The starting design is a 77-residue minibinder that lays a helix and a strand against a universal stress family protein from Acidobacterium capsulatum.

Target: MFQRILIAYDGSPESKKALETGIALARELKADTSLVSVIEPLPGYIALAGSVEPSYPAELIREHREKLGAMQAEVKQKAAQSGMEIDTLLVEAGEAEGVLEAVRETQAGLLVVGLRPHDHTVEFAGTLRRIANQIHCPVLAVPCH

Starting design: SLKAEVERLKALARRALKPGGRLKDEAVKRNGSPEGAPTELIIYHVYGDYRIILYIDLKNREITVKVIDLEEERRRQ

This is the structural model for those sequences.
């Protein structure tokens, strides 16, 4: 039924809960599982720092990429210890665009995401609603209490 | 078809409820959320001209289905 599951993960509390739910569901469905993390463009005030130190914006992106890569590796290692292989993707893009790219690349039949705790009764908003309206597969959203 | 996709999403929701999951409220609702109850999981899918939303209450083992006709929604605005 849902043979390919994509989980969006950035290490936040809500994304950790989504990861746990997504992994448990993938085991139940015996689905191929992928993990995506998005490296977003730096805020505009960092451009001002680049005017003084041109290498600074690139260094910040590199550090962020390394951090997300390490978090993905930890997830992959823990899943492998219990016999589950998880593929990992790092995408440099706007958050919505990066997730959309990952859905296309993996041909995901289900996208699993976390929701922030302040929005337990409202339908998706902002970036997540934009993603959900543009993909051809369902989204499973995991609210963080 | 819309009906088939709703049933497909219900099947996914049952697997998220763990073995023995049940549907208590399958009523199709328009332009509303389940009254007052917090949900543990949400399934959201735009399918053709429809928005399908499932609210999954893991504690009470309930699934609520909401289907919104996007063309009707646009006209009301």
């Amino acid at each position: 039924m849902f043979q390919r599951i994509l989980i969006a993960y950035d290490g936040s509390p809500e994304s950790k809960k989504a990861l746990e739910t997504g992994i448990a569901l993938a085991r139940e469905l015996k689905a191929d599982t992928s993990l995506v993390s998005v490296i977003e463009p730096l805020p505009g005030y960092i451009a001002l720092a680049g005017s003084v130190e041109p290498s600074y914006p690139a260094e910040l992106i590199r550090e962020h990429r390394e951090k997300l890569g390490a978090m993905q590796a930890e997830v992959k290692q823990k899943a492998a210890q219990s016999g589950m292989e998880i593929d990992t993707l790092l995408v440099e893009a706007g958050e919505a665009e990066g997730v959309l790219e990952a859905v296309r690349e993996t041909q995901a039949g289900l996208l699993v995401v976390g929701l922030r705790p302040h929005d337990h009764t409202v339908e998706f908003a902002g970036t997540l609603r934009r993603i959900a309206n543009q993909i051809h597969c369902p989204v499973l959203a995991v609210p963080c209490h | 078809s819309l009906k088939a996709e709703v049933e497909r999403l219900k099947a996914l929701a049952r697997r998220a409820l763990k073995p023995g999951g049940r549907l208590k409220d399958e009523a199709v609702k328009r332009n509303g959320s389940p009254e007052g109850a917090p949900t543990e999981l949400i399934i959201y899918h735009v399918y053709g001209d429809y928005r399908i939303i499932l609210y999954i209450d893991l504690k009470n083992r309930e699934i609520t289905v909401k289907v919104i006709d996007l063309e009707e929604e646009r006209r009301r605005q």

On the binder's first helix, Leu12 nestles against target Phe2, Leu25 and Leu110, while Arg15 forms a salt bridge with target Glu28. Its first strand pairs with a target strand, the backbones of Ile42 and Tyr44 hydrogen-bonding to target Ala141 and Val139. All structures and outcomes here are a model's predictions, not laboratory measurements. Each mutant is built on, and compared with, the best binder so far, called the reference.

Problem: What do p.Arg15Ala, p.Lys24Tyr, p.Thr39Ser and p.Glu40Pro do together?

Solution: The mutant is predicted to bind better and becomes the reference, carrying all four mutations forward. Loop residue Ser39 gains a backbone hydrogen bond with target His145. Ala15 gives up target Glu28 but keeps Leu29, Tyr24 has no steady contact, and Pro40 only grazes the target. Elsewhere, binder Arg51 no longer sits near the like charge of target Arg129, and Lys66 loses its salt bridge to target Glu123. No single mutation can take the credit.

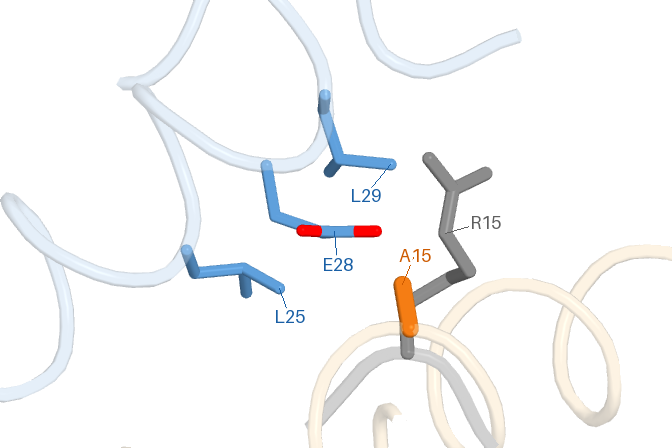
Mutation p.Arg15Ala beside target Leu25, Glu28 and Leu29, with the old side chain gray, the new one orange and the target's residues blue. The close-ups each come from a single predicted structure, whose polar contacts are dashed; the text counts only contacts that most of the models share.

Problem: How does p.Gly21Ala, in the first helix, fare?

Solution: Predicted binding is better, and Ala21 joins the reference. Neither residue steadily touches the target, so contacts offer no explanation. Alanine favors helices more than glycine does and may steady the binder's fold.

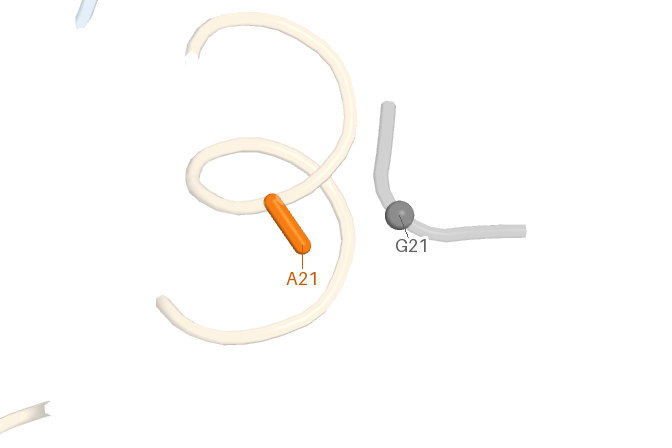
Mutation p.Gly21Ala, with no target residue near enough to draw.

Problem: What follows from p.Ser39Leu, p.Ile42Thr, p.Tyr44Phe and p.Ile53Gln?

Solution: Predicted binding is about the same, so the reference stands. Leu39 trades its hydrogen bond for packing against target Pro143, Cys144 and His145. Thr42 leaves target Phe124 for Val122, which Gln53 also meets. Phe44, lacking a hydroxyl, loses the hydrogen bond to target Asn133 but still lies against Phe124 and Ala132. Strand pairing survives, which may explain the tolerance.

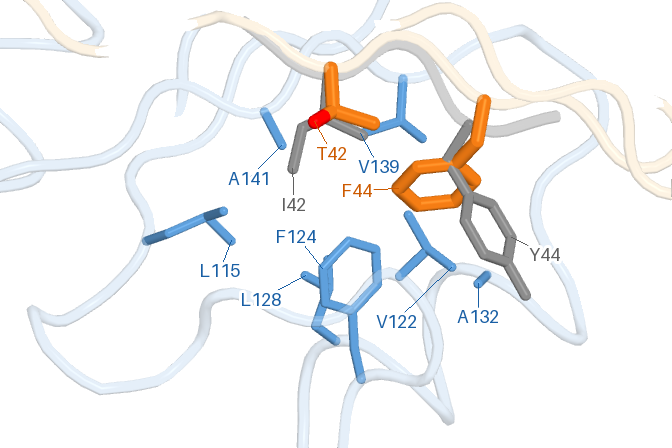
Mutations p.Tyr44Phe and p.Ile42Thr near target Val122, Phe124, Ala132, Val139 and Ala141.

Problem: What happens with p.Leu9Trp, p.Leu12Trp, p.Lys18Tyr and p.Leu23Thr?

Solution: This mutant is predicted to bind far worse and is dropped. It has no reliable placement, so its contacts are unknown. In the reference, Leu9 rests on target Pro138, Leu12 on Phe2 and Leu110, and Leu23 on Glu20 and Thr21. The tryptophans may crowd this helix face, though no mutation is isolated.

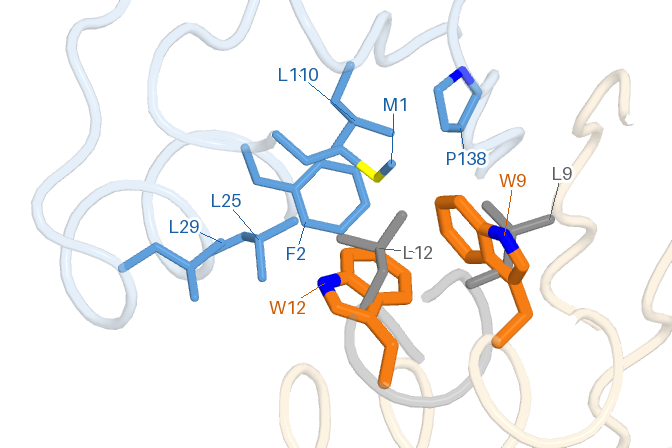
Mutations p.Leu12Trp and p.Leu9Trp near target Phe2, Leu110 and Pro138.

Problem: What is the effect of p.Ala15Ile?

Solution: The prediction hardly moves, and Ala15 stays. Isoleucine touches target Leu29 just as alanine does, so the extra hydrophobic bulk apparently adds little.

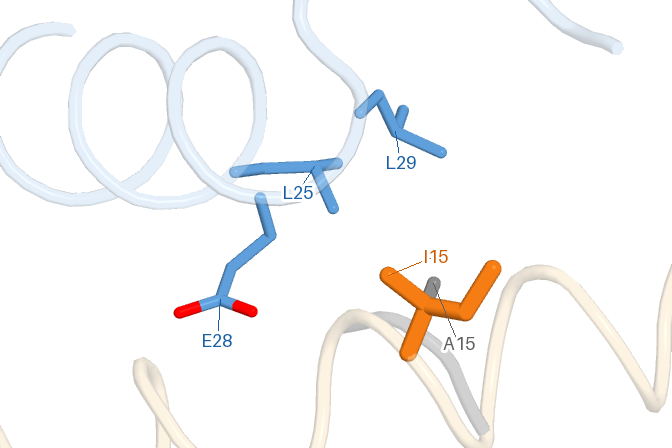
Mutation p.Ala15Ile beside target Leu25, Glu28 and Leu29.

Problem: How does the first strand take p.Val46Lys?

Solution: The mutant is predicted to bind about as well and is not kept. Val46 only brushes target Ala132 and Asn133, and lysine only brushes Asn133. The position seems peripheral enough to accept a charge.

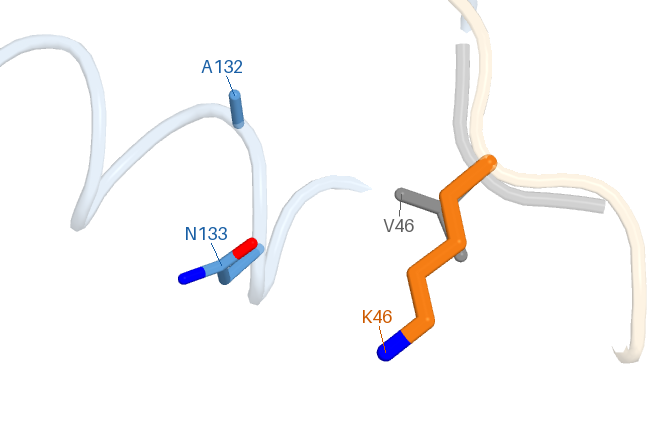
Mutation p.Val46Lys beside target Ala132 and Asn133.

Problem: What about p.Leu41Met, on the same strand?

Solution: Predicted binding is essentially unchanged, and Leu41 remains. Leucine packs against target Thr21, Leu140 and Val142. Methionine contacts Val142 and Pro143, while binder Ile43 picks up Leu140. A flexible hydrophobic side chain of similar size seems an adequate substitute.

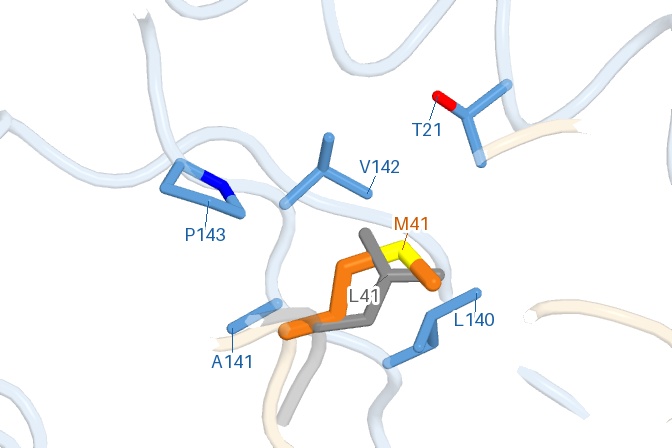
Mutation p.Leu41Met near target Thr21, Leu140, Val142 and Pro143.

Problem: What does p.Gly36Glu do in the loop before that strand?

Solution: It makes no real difference to predicted binding and is set aside. Like glycine, glutamate merely skims target Lys17 and His145, so its charge finds no firm partner.

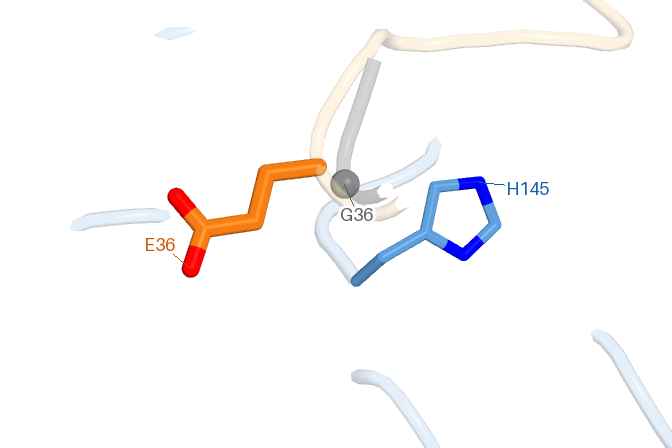
Mutation p.Gly36Glu beside target His145.

Problem: How do p.Leu12Ala, p.Leu41Gly, p.Ile43Ala and p.His45Phe fare together?

Solution: Far worse binding is predicted, and the reference stands. The model cannot place this mutant with confidence. Shrinking Leu12 and Leu41 probably strips hydrophobic packing from both helix and strand. Trimming the lightly engaged Ile43, or replacing His45 against target Cys137 and Pro138, may also contribute.

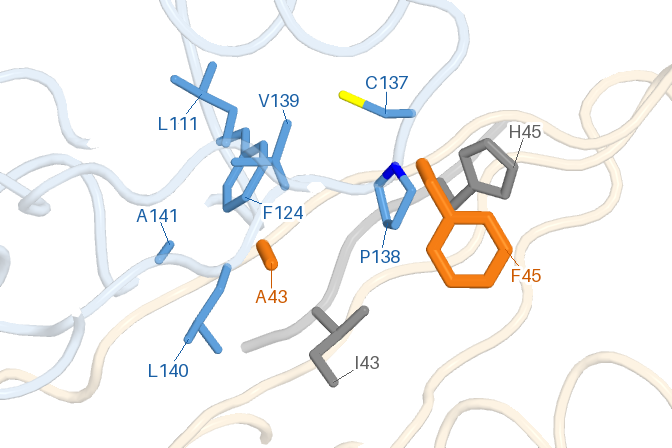
Mutations p.His45Phe and p.Ile43Ala, laid onto the reference's pose, near target Cys137, Pro138, Val139 and Leu140.

Problem: What comes of p.Leu12Trp, p.Ala16Tyr, p.Ala37Leu and p.Leu41Tyr?

Solution: The mutant is predicted to bind far worse and is discarded. Trp12 keeps target Phe2 but swaps Leu110 for Leu25. Tyr41 loses target Thr21 and Leu140, lying on Val142 and Pro143. Tyr16 still meets target Leu25, and Leu37 has no steady contact. Binder Arg8, Ala15 and Pro19 all shed contacts, suggesting that the large rings together displace the helix.

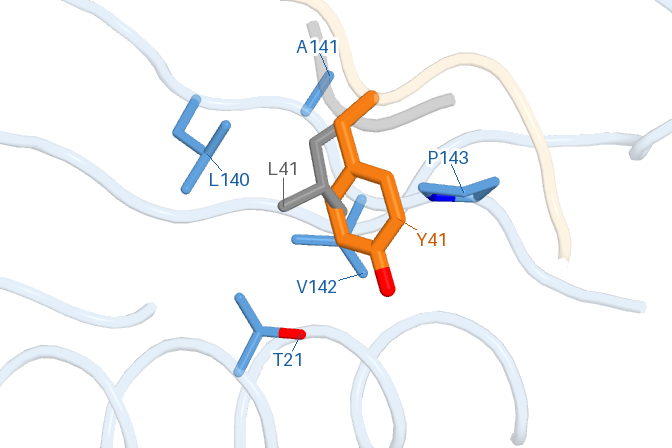
Mutation p.Leu41Tyr near target Thr21, Leu140, Val142 and Pro143.

Problem: What is the result of p.Arg8Met, p.Leu12Tyr, p.Lys18Tyr and p.Ile43Phe?

Solution: Predicted binding is far worse, so none is kept. Yet Met8 adds target Pro138, Tyr12 adds Leu29 and a hydrogen bond to the Gly109 backbone, and Phe43 packs against Leu110 and Leu140. Tyr18 loses only a glancing touch on target Glu28. These contacts do not explain the outcome, although two rings converging on target Leu110 could strain the fit.

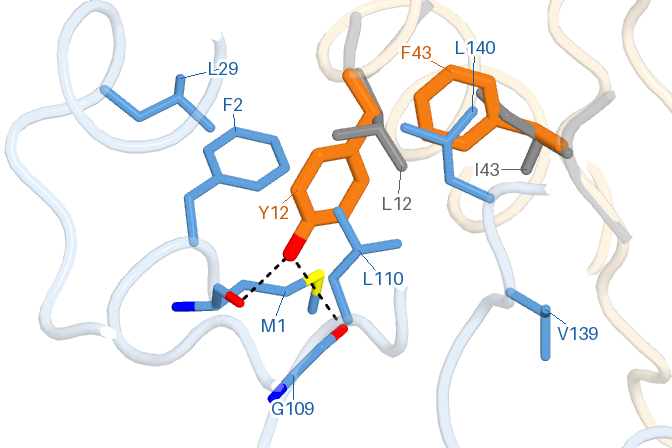
Mutations p.Leu12Tyr and p.Ile43Phe near target Phe2, Leu29, Gly109, Leu110 and Leu140.

Problem: How does the loop respond to p.Pro38Ile?

Solution: Predicted binding stays level, and Pro38 is retained. Proline grazes target Val142 and Pro143, whereas isoleucine packs against Lys17 and Pro143. Binder Leu23 meanwhile loses target Thr21, so the changes may cancel.

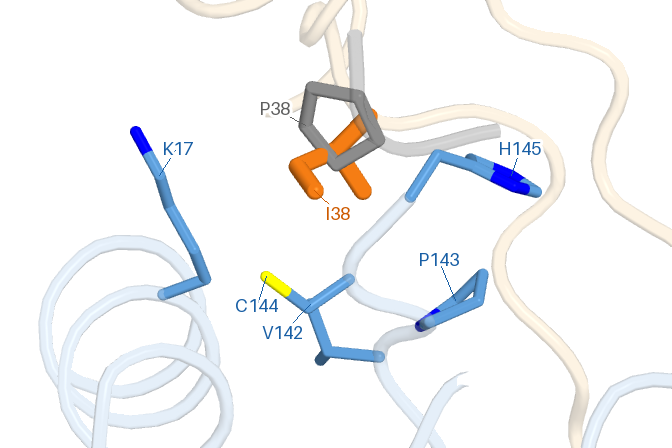
Mutation p.Pro38Ile near target Lys17, Val142 and Pro143.

Problem: What if p.Pro38Ile comes with p.Arg22Tyr, p.Leu23Ser and p.Leu41Gln?

Solution: This combination is predicted to bind far worse and is dropped. Ser23 loses target Glu20 and Thr21, and Gln41 abandons Thr21, Leu140 and Val142 for Pro143. Tyr22 and Ile38 hardly reach the target. Since p.Pro38Ile is neutral alone, a likely cause is the replacement of two packing leucines with polar residues.

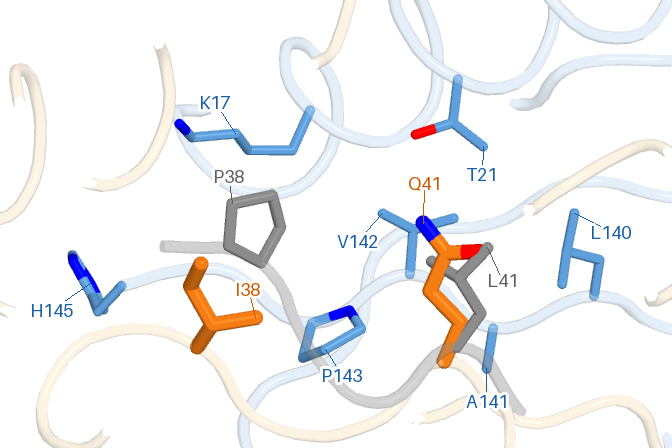
Mutations p.Leu41Gln and p.Pro38Ile near target Thr21, Leu140, Val142, Pro143 and His145.

Problem: What does p.Pro19Lys do in the first helix?

Solution: The mutant is predicted to bind about equally, and Pro19 stays. Lysine preserves the packing against target Ala24 and Glu28, and both it and binder Lys18 form salt bridges with Glu28. Such pairs may gain little if water competes for the charges.

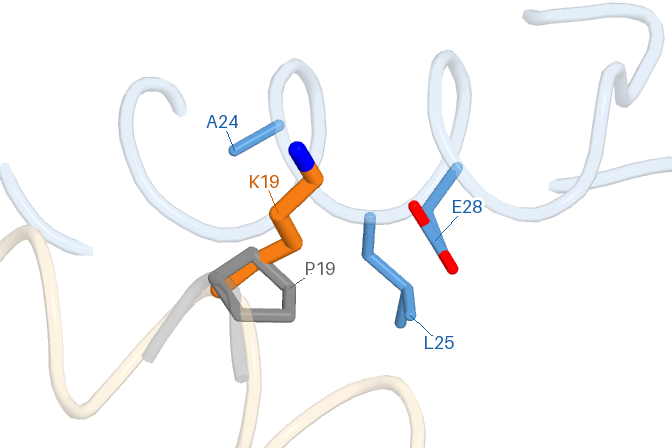
Mutation p.Pro19Lys beside target Ala24, Leu25 and Glu28.

Problem: How does p.Ala15Ser compare?

Solution: No appreciable change in binding is predicted, and the reference stands. Serine keeps alanine's contact with target Leu29, so a small polar group appears acceptable here.

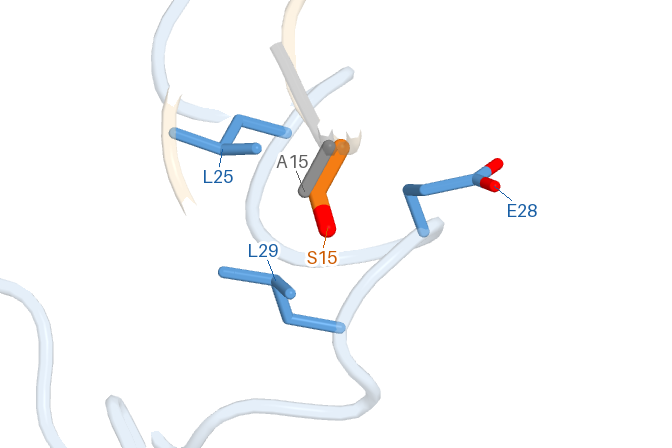
Mutation p.Ala15Ser beside target Leu25, Glu28 and Leu29.

Problem: What happens when p.Ala15Arg restores the starting residue?

Solution: Predicted binding is much the same, and Ala15 remains. Arginine touches target Leu29 and regains its salt bridge and backbone hydrogen bond with Glu28, to no evident benefit. This suggests that the first mutant's gain comes from its other mutations.

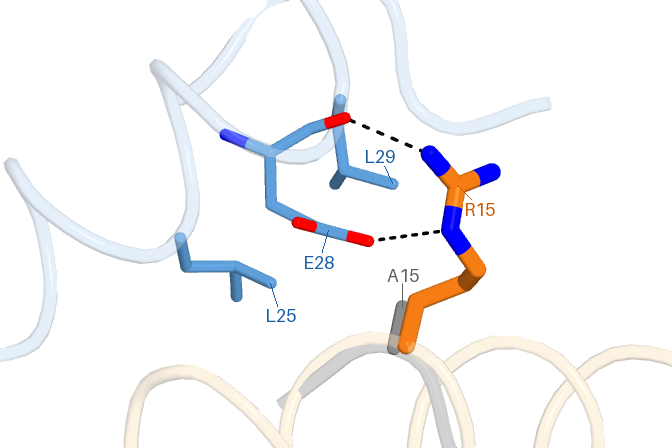
Mutation p.Ala15Arg beside target Leu25, Glu28 and Leu29.

Problem: What is the effect of p.Pro19Val?

Solution: The mutant is predicted to bind on a par with the reference and is not adopted. Valine keeps target Ala24 and Glu28 and adds Leu25, but binder Ala16 loses Leu25 and Leu41 loses Thr21. Packing seems redistributed rather than improved.

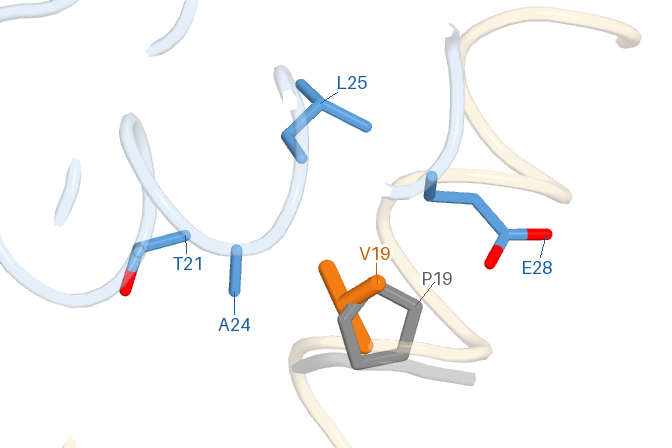
Mutation p.Pro19Val near target Thr21, Ala24, Leu25 and Glu28.

The best design is therefore the second mutant, carrying p.Arg15Ala, p.Gly21Ala, p.Lys24Tyr, p.Thr39Ser and p.Glu40Pro. It is predicted to bind far better than the starting design, with a confidently modelled interface.

Final design: SLKAEVERLKALARAALKPGARLYDEAVKRNGSPEGAPSPLIIYHVYGDYRIILYIDLKNREITVKVIDLEEERRRQ

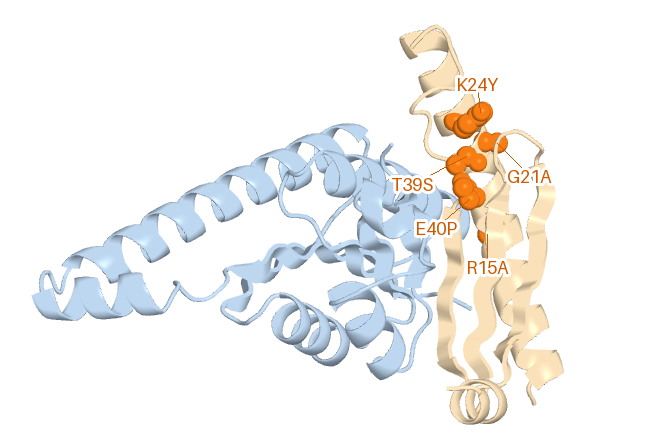
The whole final complex, with the target pale blue, the binder pale orange and the side chains that differ from the start as orange spheres.

For this target, the predictions favor a strand paired with target Val139 and Ala141, beside a helix with medium-sized hydrophobic contacts. On the strand, they favor leucine or methionine at binder position 41 against target Val142, and a ring at 44 against Phe124 and Ala132, with His45 resting on Cys137 and Pro138. On the helix, they favor keeping Leu9 against target Pro138, Leu12 against Phe2 and Leu110, and Leu23 against Glu20 and Thr21, along with alanine rather than glycine at 21.

Binder positions 15, 19, 36, 38 and 46 tolerate the substitutions tried, and extra salt bridges to target Glu28 bring no predicted gain. The predictions argue against large rings or very small residues at 12 and 41, and against polar residues at 23 and 41, although each of these warnings rests on mutants with several mutations at once.